The target was the Se/S carrier protein-like domain-containing protein from Geotoga petraea.

Target sequence: MKTTLDLDSVLIIKNYKLISIKKMLDKKGIFSKIYPAPKSILESCAPIITFCSEDAKKIETELNQTAIDFEIEKLEFDIIQELLKK

Starting minibinder sequence: SKSSKLTAEELSKLIEEIKKSKNKKEDILKVLRKIAENLNVDFGEDEKEANEDPFEFIDILQAIIAENADEENMEVYFRTIDELEEILKELD

This is the structural model for those sequences.
């Protein structure tokens, strides 16, 4: 069973509708959640998709079939706890 | 002010009421709409889809409010929405 504590990777997408990517992940049965990017990851207030690192290869395979520009980063912290920081 | 603004304490109370509710799905949707109203969220072209599927409502809501991460209590809103989504998943 996966929880938000297992969300240890971030999918960063530029110039593409993030909701479309979220729908694709849901269709593939990949657990993910949308959060604001922490300042340690992106300076701008942009949404990111968090997911479990075990799914990274599957996500890369799906997105590499597209023209979407994406990046994946590993989180060293709990995303919700990071949102508490000012 | 004590107006209809949503505080962390009010959100926590609403979650506890939902856990006891016999109409959990409808009460969850009411709280999600309250959050959207309090944050002045405009669903735009996604409004129809958001109103037809509560999981789509949640995803679209989270994406929109994530762009305004400067808002005070943003962590509380995301915790609340995550908890409501978990309750919704259990109703299947």
């Amino acid at each position: 069973m996966k929880t938000t504590l297992d969300l240890d990777s971030v999918l960063i997408i530029k110039n593409y509708k993030l909701i479309s990517i979220k729908k694709m992940l849901d269709k593939k049965g990949i657990f993910s959640k949308i959060y604001p990017a922490p300042k340690s990851i992106l300076e701008s207030c942009a949404p990111i998709i968090t997911f479990c690192s075990e799914d990274a290869k599957k996500i890369e395979t799906e997105l590499n079939q597209t023209a979407i520009d994406f990046e994946i980063e590993k989180l060293e912290f709990d995303i919700i706890q990071e949102l508490l920081k000012k | 002010s004590k107006s209809s603004k949503l505080t962390a304490e009010e959100l926590s109370k609403l979650i506890e009421e939902i856990k006891k509710s016999k109409n959990k799905k409808e009460d969850i949707l009411k709280v999600l709409r309250k959050i959207a109203e309090n944050l002045n969220v405009d669903f735009g072209e996604d409004e129809k889809e958001a109103n037809e599927d509560p999981f789509e409502f949640i995803d679209i809501l989270q994406a929109i409010i994530a762009e305004n991460a400067d808002e005070e209590n943003m962590e509380v809103y995301f915790r609340t929405i995550d908890e409501l989504e978990e309750i919704l998943k259990e109703l299947d």

All structures and binding outcomes here were computed, and none was tested by experiment.

The mutant containing D59K and I60Q was predicted to bind far more loosely than its parent, the starting design. In the binder's fourth helix, Asp59 had formed a salt bridge with target Lys22, and Ile60 had rested against target Ile19. The mutant could not be placed reliably, perhaps because like charges now met and a hydrophobic contact had turned polar.

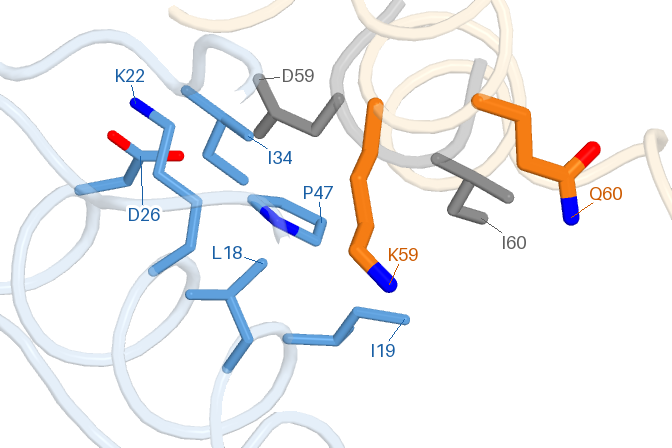
D59K and I60Q near target Ile19, Lys22 and Asp26, with old side chains gray, new ones orange and target residues blue. Throughout, dashed lines are the polar contacts of just the one model drawn; a bond that most other predictions lack is treated as absent in the text.

Were the binder to take on D46L, I60Y and F78R, the expected result would be a large loss of binding. Leucine could not keep the salt bridge from Asp46, in the third helix, to target Lys17. Arginine put a charge where Phe78, in the fifth, had covered target Tyr35 and Pro36. No dependable complex emerged.

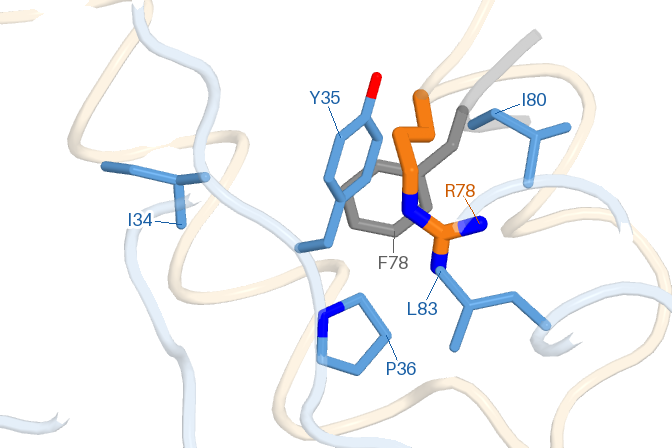
F78R beside target Tyr35 and Pro36.

Predicted affinity with Q62N, D70K and E85D was severely compromised. Binder Gln62 had hydrogen-bonded to target Lys33 and Glu85 had paired with its charge, whereas loop residue Asp70 only grazed target Cys45. The shorter side chains at 62 and 85 may have fallen short of the lysine, though the binding mode was unresolved.

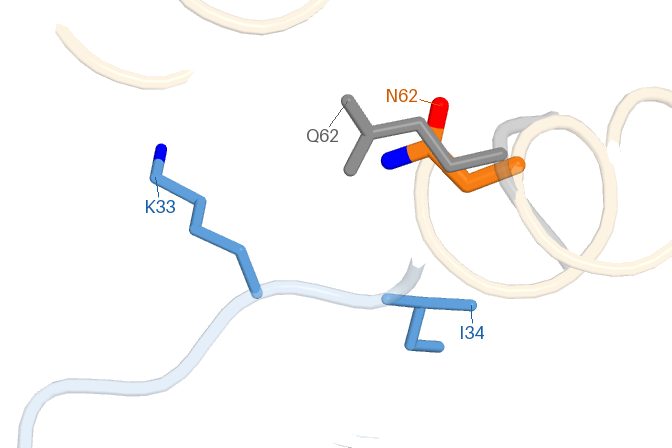
Q62N beside target Lys33 and Ile34.

Against the parent, the D46E and D82L mutant lost on predicted affinity. It docked differently, with Glu46 making no lasting contact. Binder Leu82 lay against target Tyr35, Ile80 and Leu83, but gave up the aspartate's salt bridge to Lys33 and hydrogen bond to Tyr35. The added hydrophobic contact apparently did not repay the polar losses.

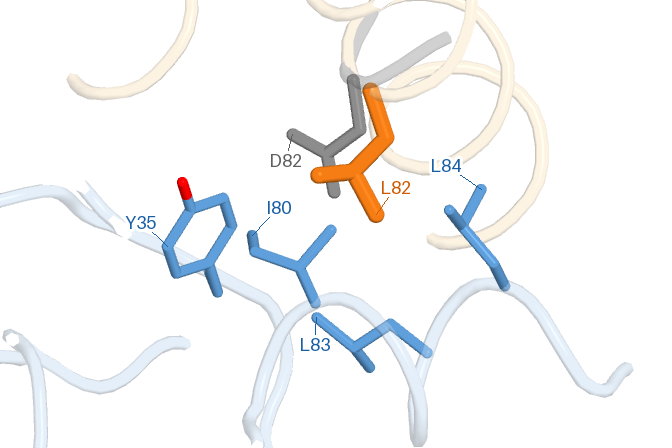
D82L near target Tyr35, Ile80 and Leu83, with the old binder superimposed on the new pose.

With E56D, A66K and R79I, the modelled grip was much looser than before. Binder Glu56 had leaned on target Lys23, and Ala66 had fitted against target Pro36 and Pro47, while Arg79 had no regular partner. No credible pose was found, and a long, charged lysine plausibly suited the prolines poorly.

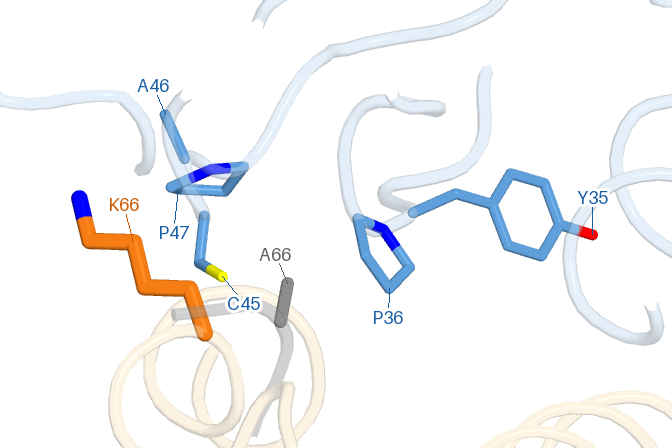
A66K near target Pro36 and Pro47, with the mutant superimposed on the parent's pose.

According to the prediction, D59L, I60L and E75R made the binder far worse at holding the target. The binder shifted, bringing Leu59 onto target Ile19, Ile34 and Pro47 and taking Leu60 out of steady contact. Glu75 had touched target Ile80, Leu83 and Leu84, but Arg75 kept only Leu84. The salt bridges to target Lys17, Lys22 and Lys23 all disappeared, which probably outweighed the new packing.

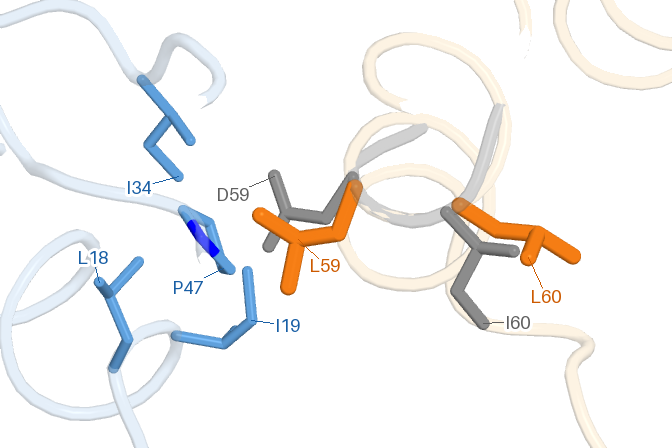
D59L and I60L near target Ile19, Ile34 and Pro47, with the old binder superimposed on the new pose.

The sequence containing E67I and R79N was computed to bind much more loosely. Binder Glu67 had lain against target Pro47, and a branched isoleucine may have fitted that spot badly. Without a trustworthy pose, its effect could not be separated from that of Asn79.

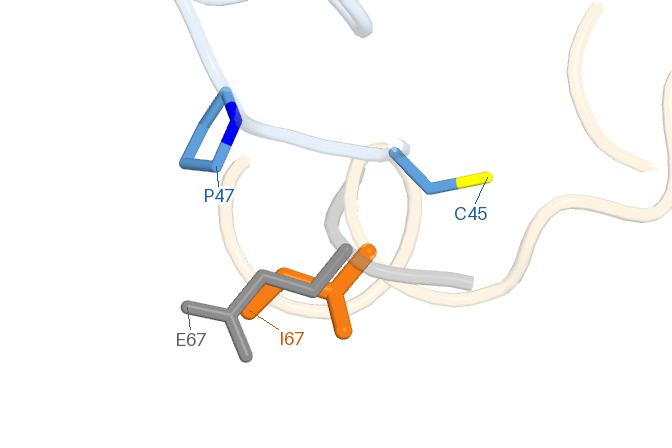
E67I near target Cys45 and Pro47, with the mutant superimposed on the parent's pose.

Introducing Q62F and K89F brought a large predicted loss of binding. Binder Phe62 spread over target Ile34, Tyr35 and Pro36 but could not hydrogen-bond to Lys33. Phe89 lacked even the lysine's faint contact with target Phe31. As the binder slid, Asp59 paired with target Lys33 and Phe78 and Arg79 reached target Leu84, while Glu56, Ala69 and Glu75 lost contacts. Gln62 may have helped hold the helices in register.

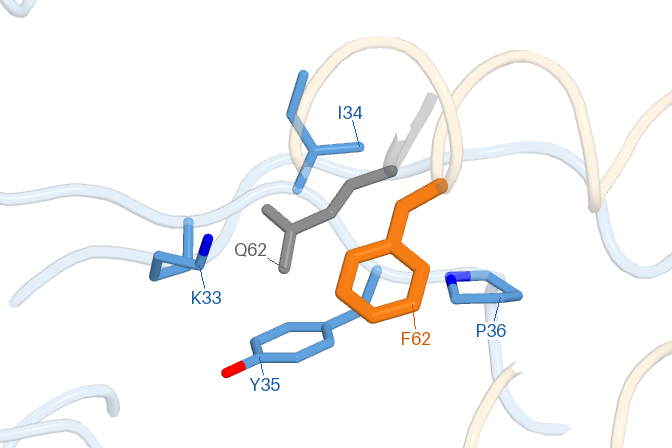
Q62F beside target Lys33, Ile34, Tyr35 and Pro36.

For F78Y, R79I and K89F, computed affinity was badly compromised. Binder Tyr78 retained target Tyr35 and Pro36, Ile79 gained Ile80 and Leu84, and Phe89 met Met1. In the neighbouring helix, however, Gln62 lost its packing against target Ile34 and Ala63 left Ile19. These changes did not readily explain so large a drop.

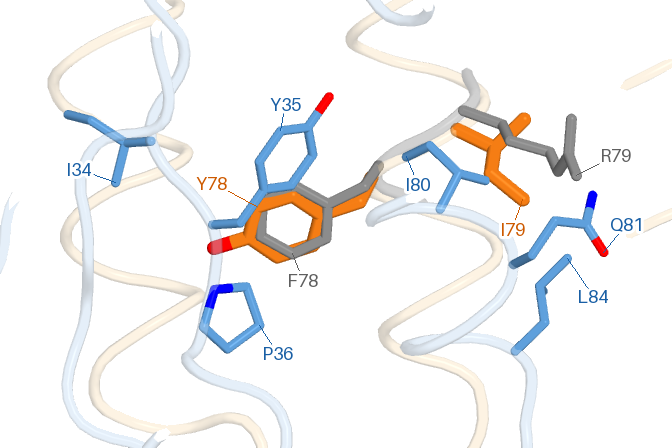
F78Y and R79I near target Tyr35, Pro36, Ile80 and Leu84.

The E49K, F78V and R79D mutant lost heavily to the parent on predicted affinity, and its placement was uncertain. Binder Glu49 had formed a salt bridge with target Lys23, which a lysine would be expected to repel. Valine also offered less surface than Phe78 to target Tyr35 and Pro36.

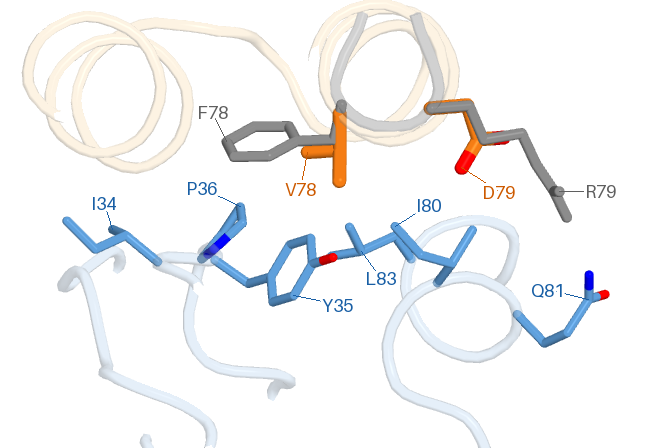
F78V and R79D near target Tyr35, Pro36 and Ile80, with the mutant superimposed on the parent's pose.

With I60Y, E75F and E85D, the predicted grip was far looser. Aromatic rings may have crowded target Ile19 at binder position 60 and target Leu83 and Leu84 at position 75, while Asp85 had less reach toward target Lys33. The model gave no firm arrangement to check this against.

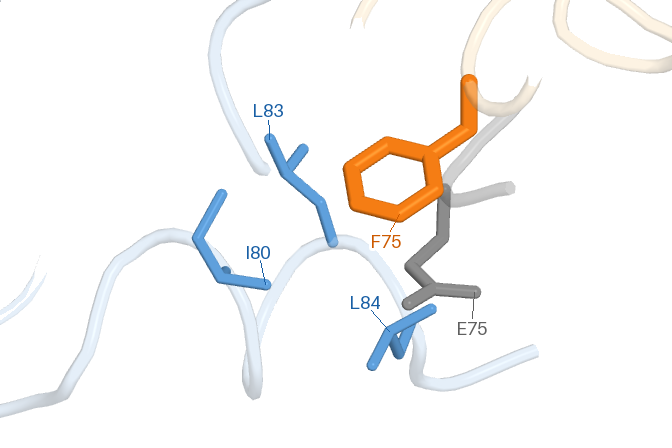
E75F beside target Ile80, Leu83 and Leu84.

A69Y, E75K and E85M were predicted to make the binder much worse at holding the target, with no clear docking. Tyrosine enlarged a small loop residue that had nestled against target Pro36 and Cys45. Lys75 brought a positive charge to the target's leucines, and Met85 could not form the salt bridge to target Lys33.

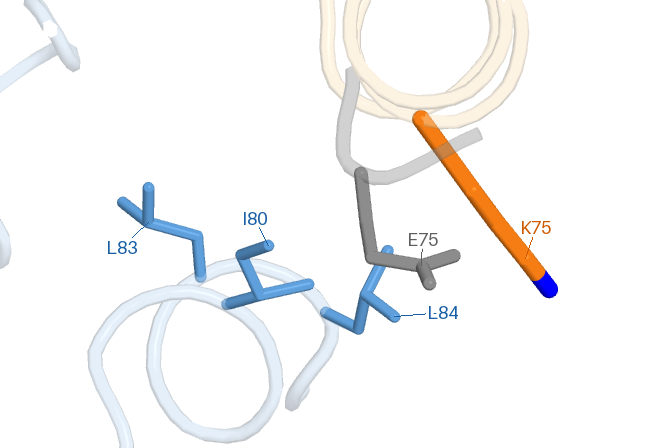
E75K beside target Ile80, Leu83 and Leu84.

The sequence containing F78M and R79N bound far more loosely in the prediction and had no well-defined pose. Methionine remained hydrophobic but lacked the flat ring that Phe78 had presented to target Tyr35 and Pro36. That loss was a plausible cause, although Asn79 had also appeared in an earlier weakened mutant.

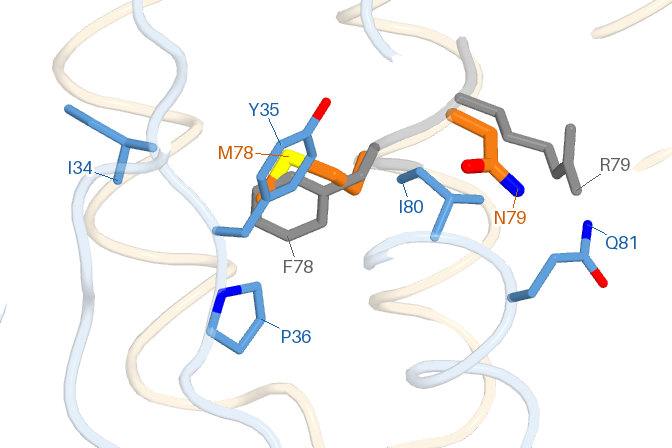
F78M and R79N near target Tyr35, Pro36 and Ile80, with the mutant superimposed on the parent's pose.

Were the binder to carry E56L, E67V and F78V, a large loss of binding would be expected. Leu56 removed an acid beside target Lys23, Val67 put another branched residue by target Pro47, and Val78 again removed the aromatic ring. The complex was too uncertain to apportion the effect.

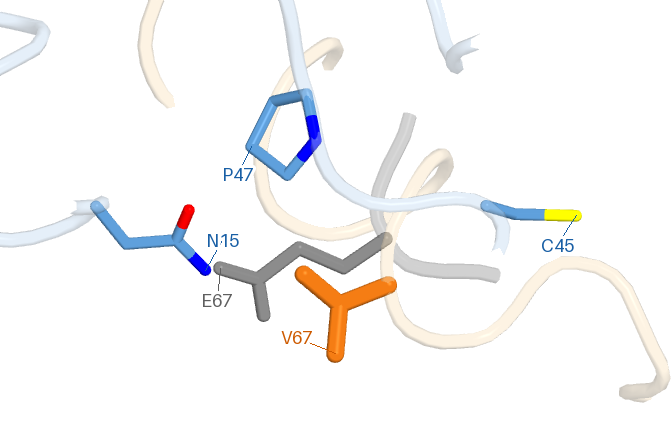
E67V beside target Cys45 and Pro47.

Predicted affinity for D59K, A66L and A69F was sharply compromised, and no convincing pose remained. Besides reversing the charge facing target Lys22, the mutations enlarged both alanines beside target Pro36, possibly holding the binder away from the surface. The starting design was still the parent.

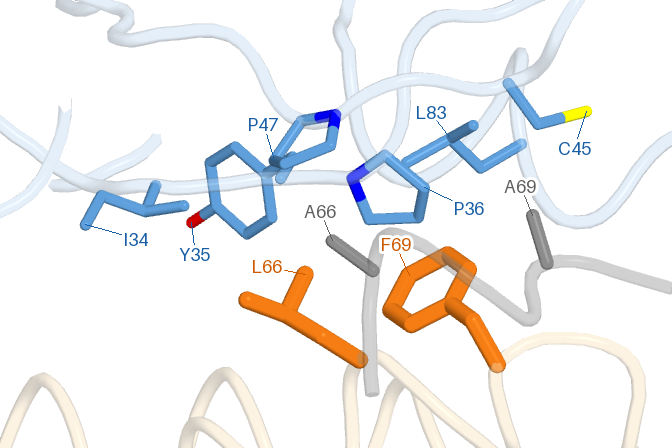
A66L and A69F near target Pro36, Cys45 and Pro47.

Against the parent, the E67S and K89R mutant won on predicted affinity. Binder Ser67 only brushed target Cys45 and Pro47, while Arg89 lay against target Phe31, which the lysine had scarcely reached. Binder Met74 gained contact with target Pro36 as Ala69 lost it. A smaller residue at 67 may have eased the fit, and arginine's flat guanidinium group suits an aromatic neighbour, but neither mutation was tested alone. This mutant became the parent.

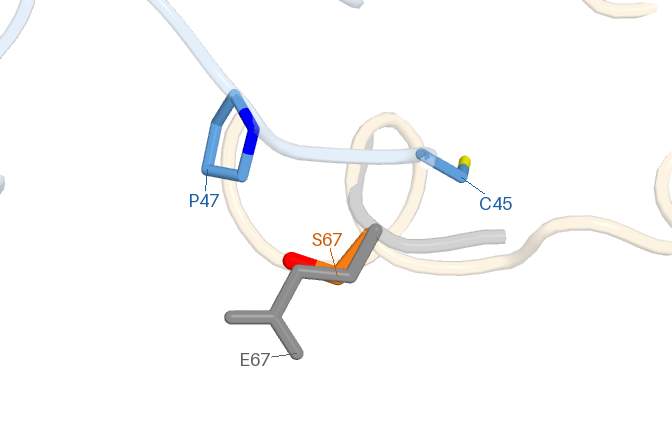
E67S beside target Cys45 and Pro47.

With A63Y, A69P and E75A added, the predicted grip was tighter than before. Binder Ala63 had touched target Ile19 and Ile34, whereas Tyr63 spanned Leu18, Ile19 and Pro47. Pro69 only skimmed target Cys45, and Ala75 kept target Leu83 and Leu84 without placing a charge beside them. Binder Ala66 gained target Tyr35, and Arg89 hydrogen-bonded to the backbone of target Lys2. In exchange, Phe78 left target Leu83, and Glu56 left Lys23 and approached the like-charged Asp26. Better hydrophobic matching probably explained the gain, though the mutations shared the credit, and all were kept.

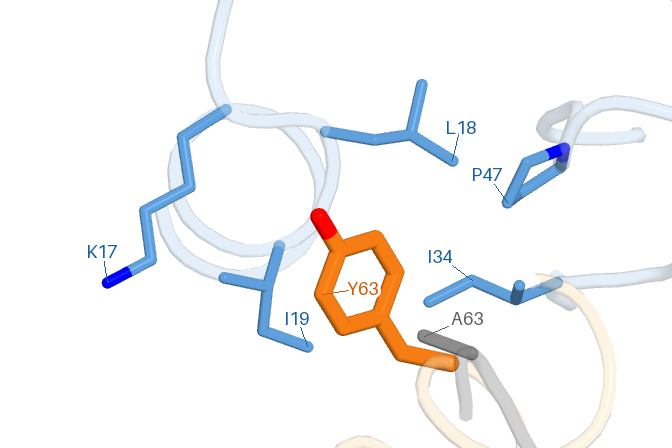
A63Y near target Leu18, Ile19, Ile34 and Pro47.

The best design overall thus carried A63Y, E67S, A69P, E75A and K89R. It was predicted to bind far better than the starting design, with a confidently modelled interface.

Final sequence: SKSSKLTAEELSKLIEEIKKSKNKKEDILKVLRKIAENLNVDFGEDEKEANEDPFEFIDILQYIIASNPDEENMAVYFRTIDELEEILRELD

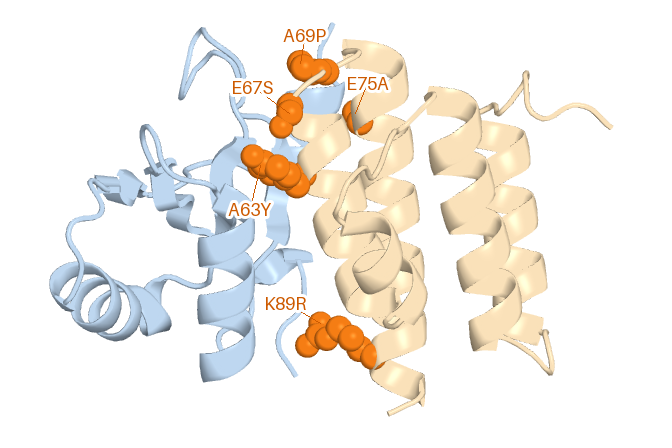
The final complex, with the target pale blue, the binder pale orange and side chains that differ from the start as orange spheres.

The predictions favored a binder whose fourth and fifth helices covered the target's hydrophobic surface with side chains of matching size. Ile60 met target Ile19, Tyr63 covered Leu18, Ile19 and Pro47, and Phe78 and Met74 shared Pro36, with Phe78 also against Tyr35. Compact residues were favored at binder positions 66, 67, 69 and 75.

Around this core, the predictions favored acids facing the target's lysines: Glu49 for Lys23, Asp59 for Lys22, and Asp82 and Glu85 for Lys33. Binder Gln62 also hydrogen-bonded to that lysine, and Arg89 engaged the target's N-terminus and Phe31.

Because mutations always came in groups, the cautions applied to combinations. The predictions disfavored those that reversed or removed the lysine-pairing acids, replaced Ile60, Gln62 or Phe78, put phenylalanine at 89, or placed bulky or branched side chains at the compact positions.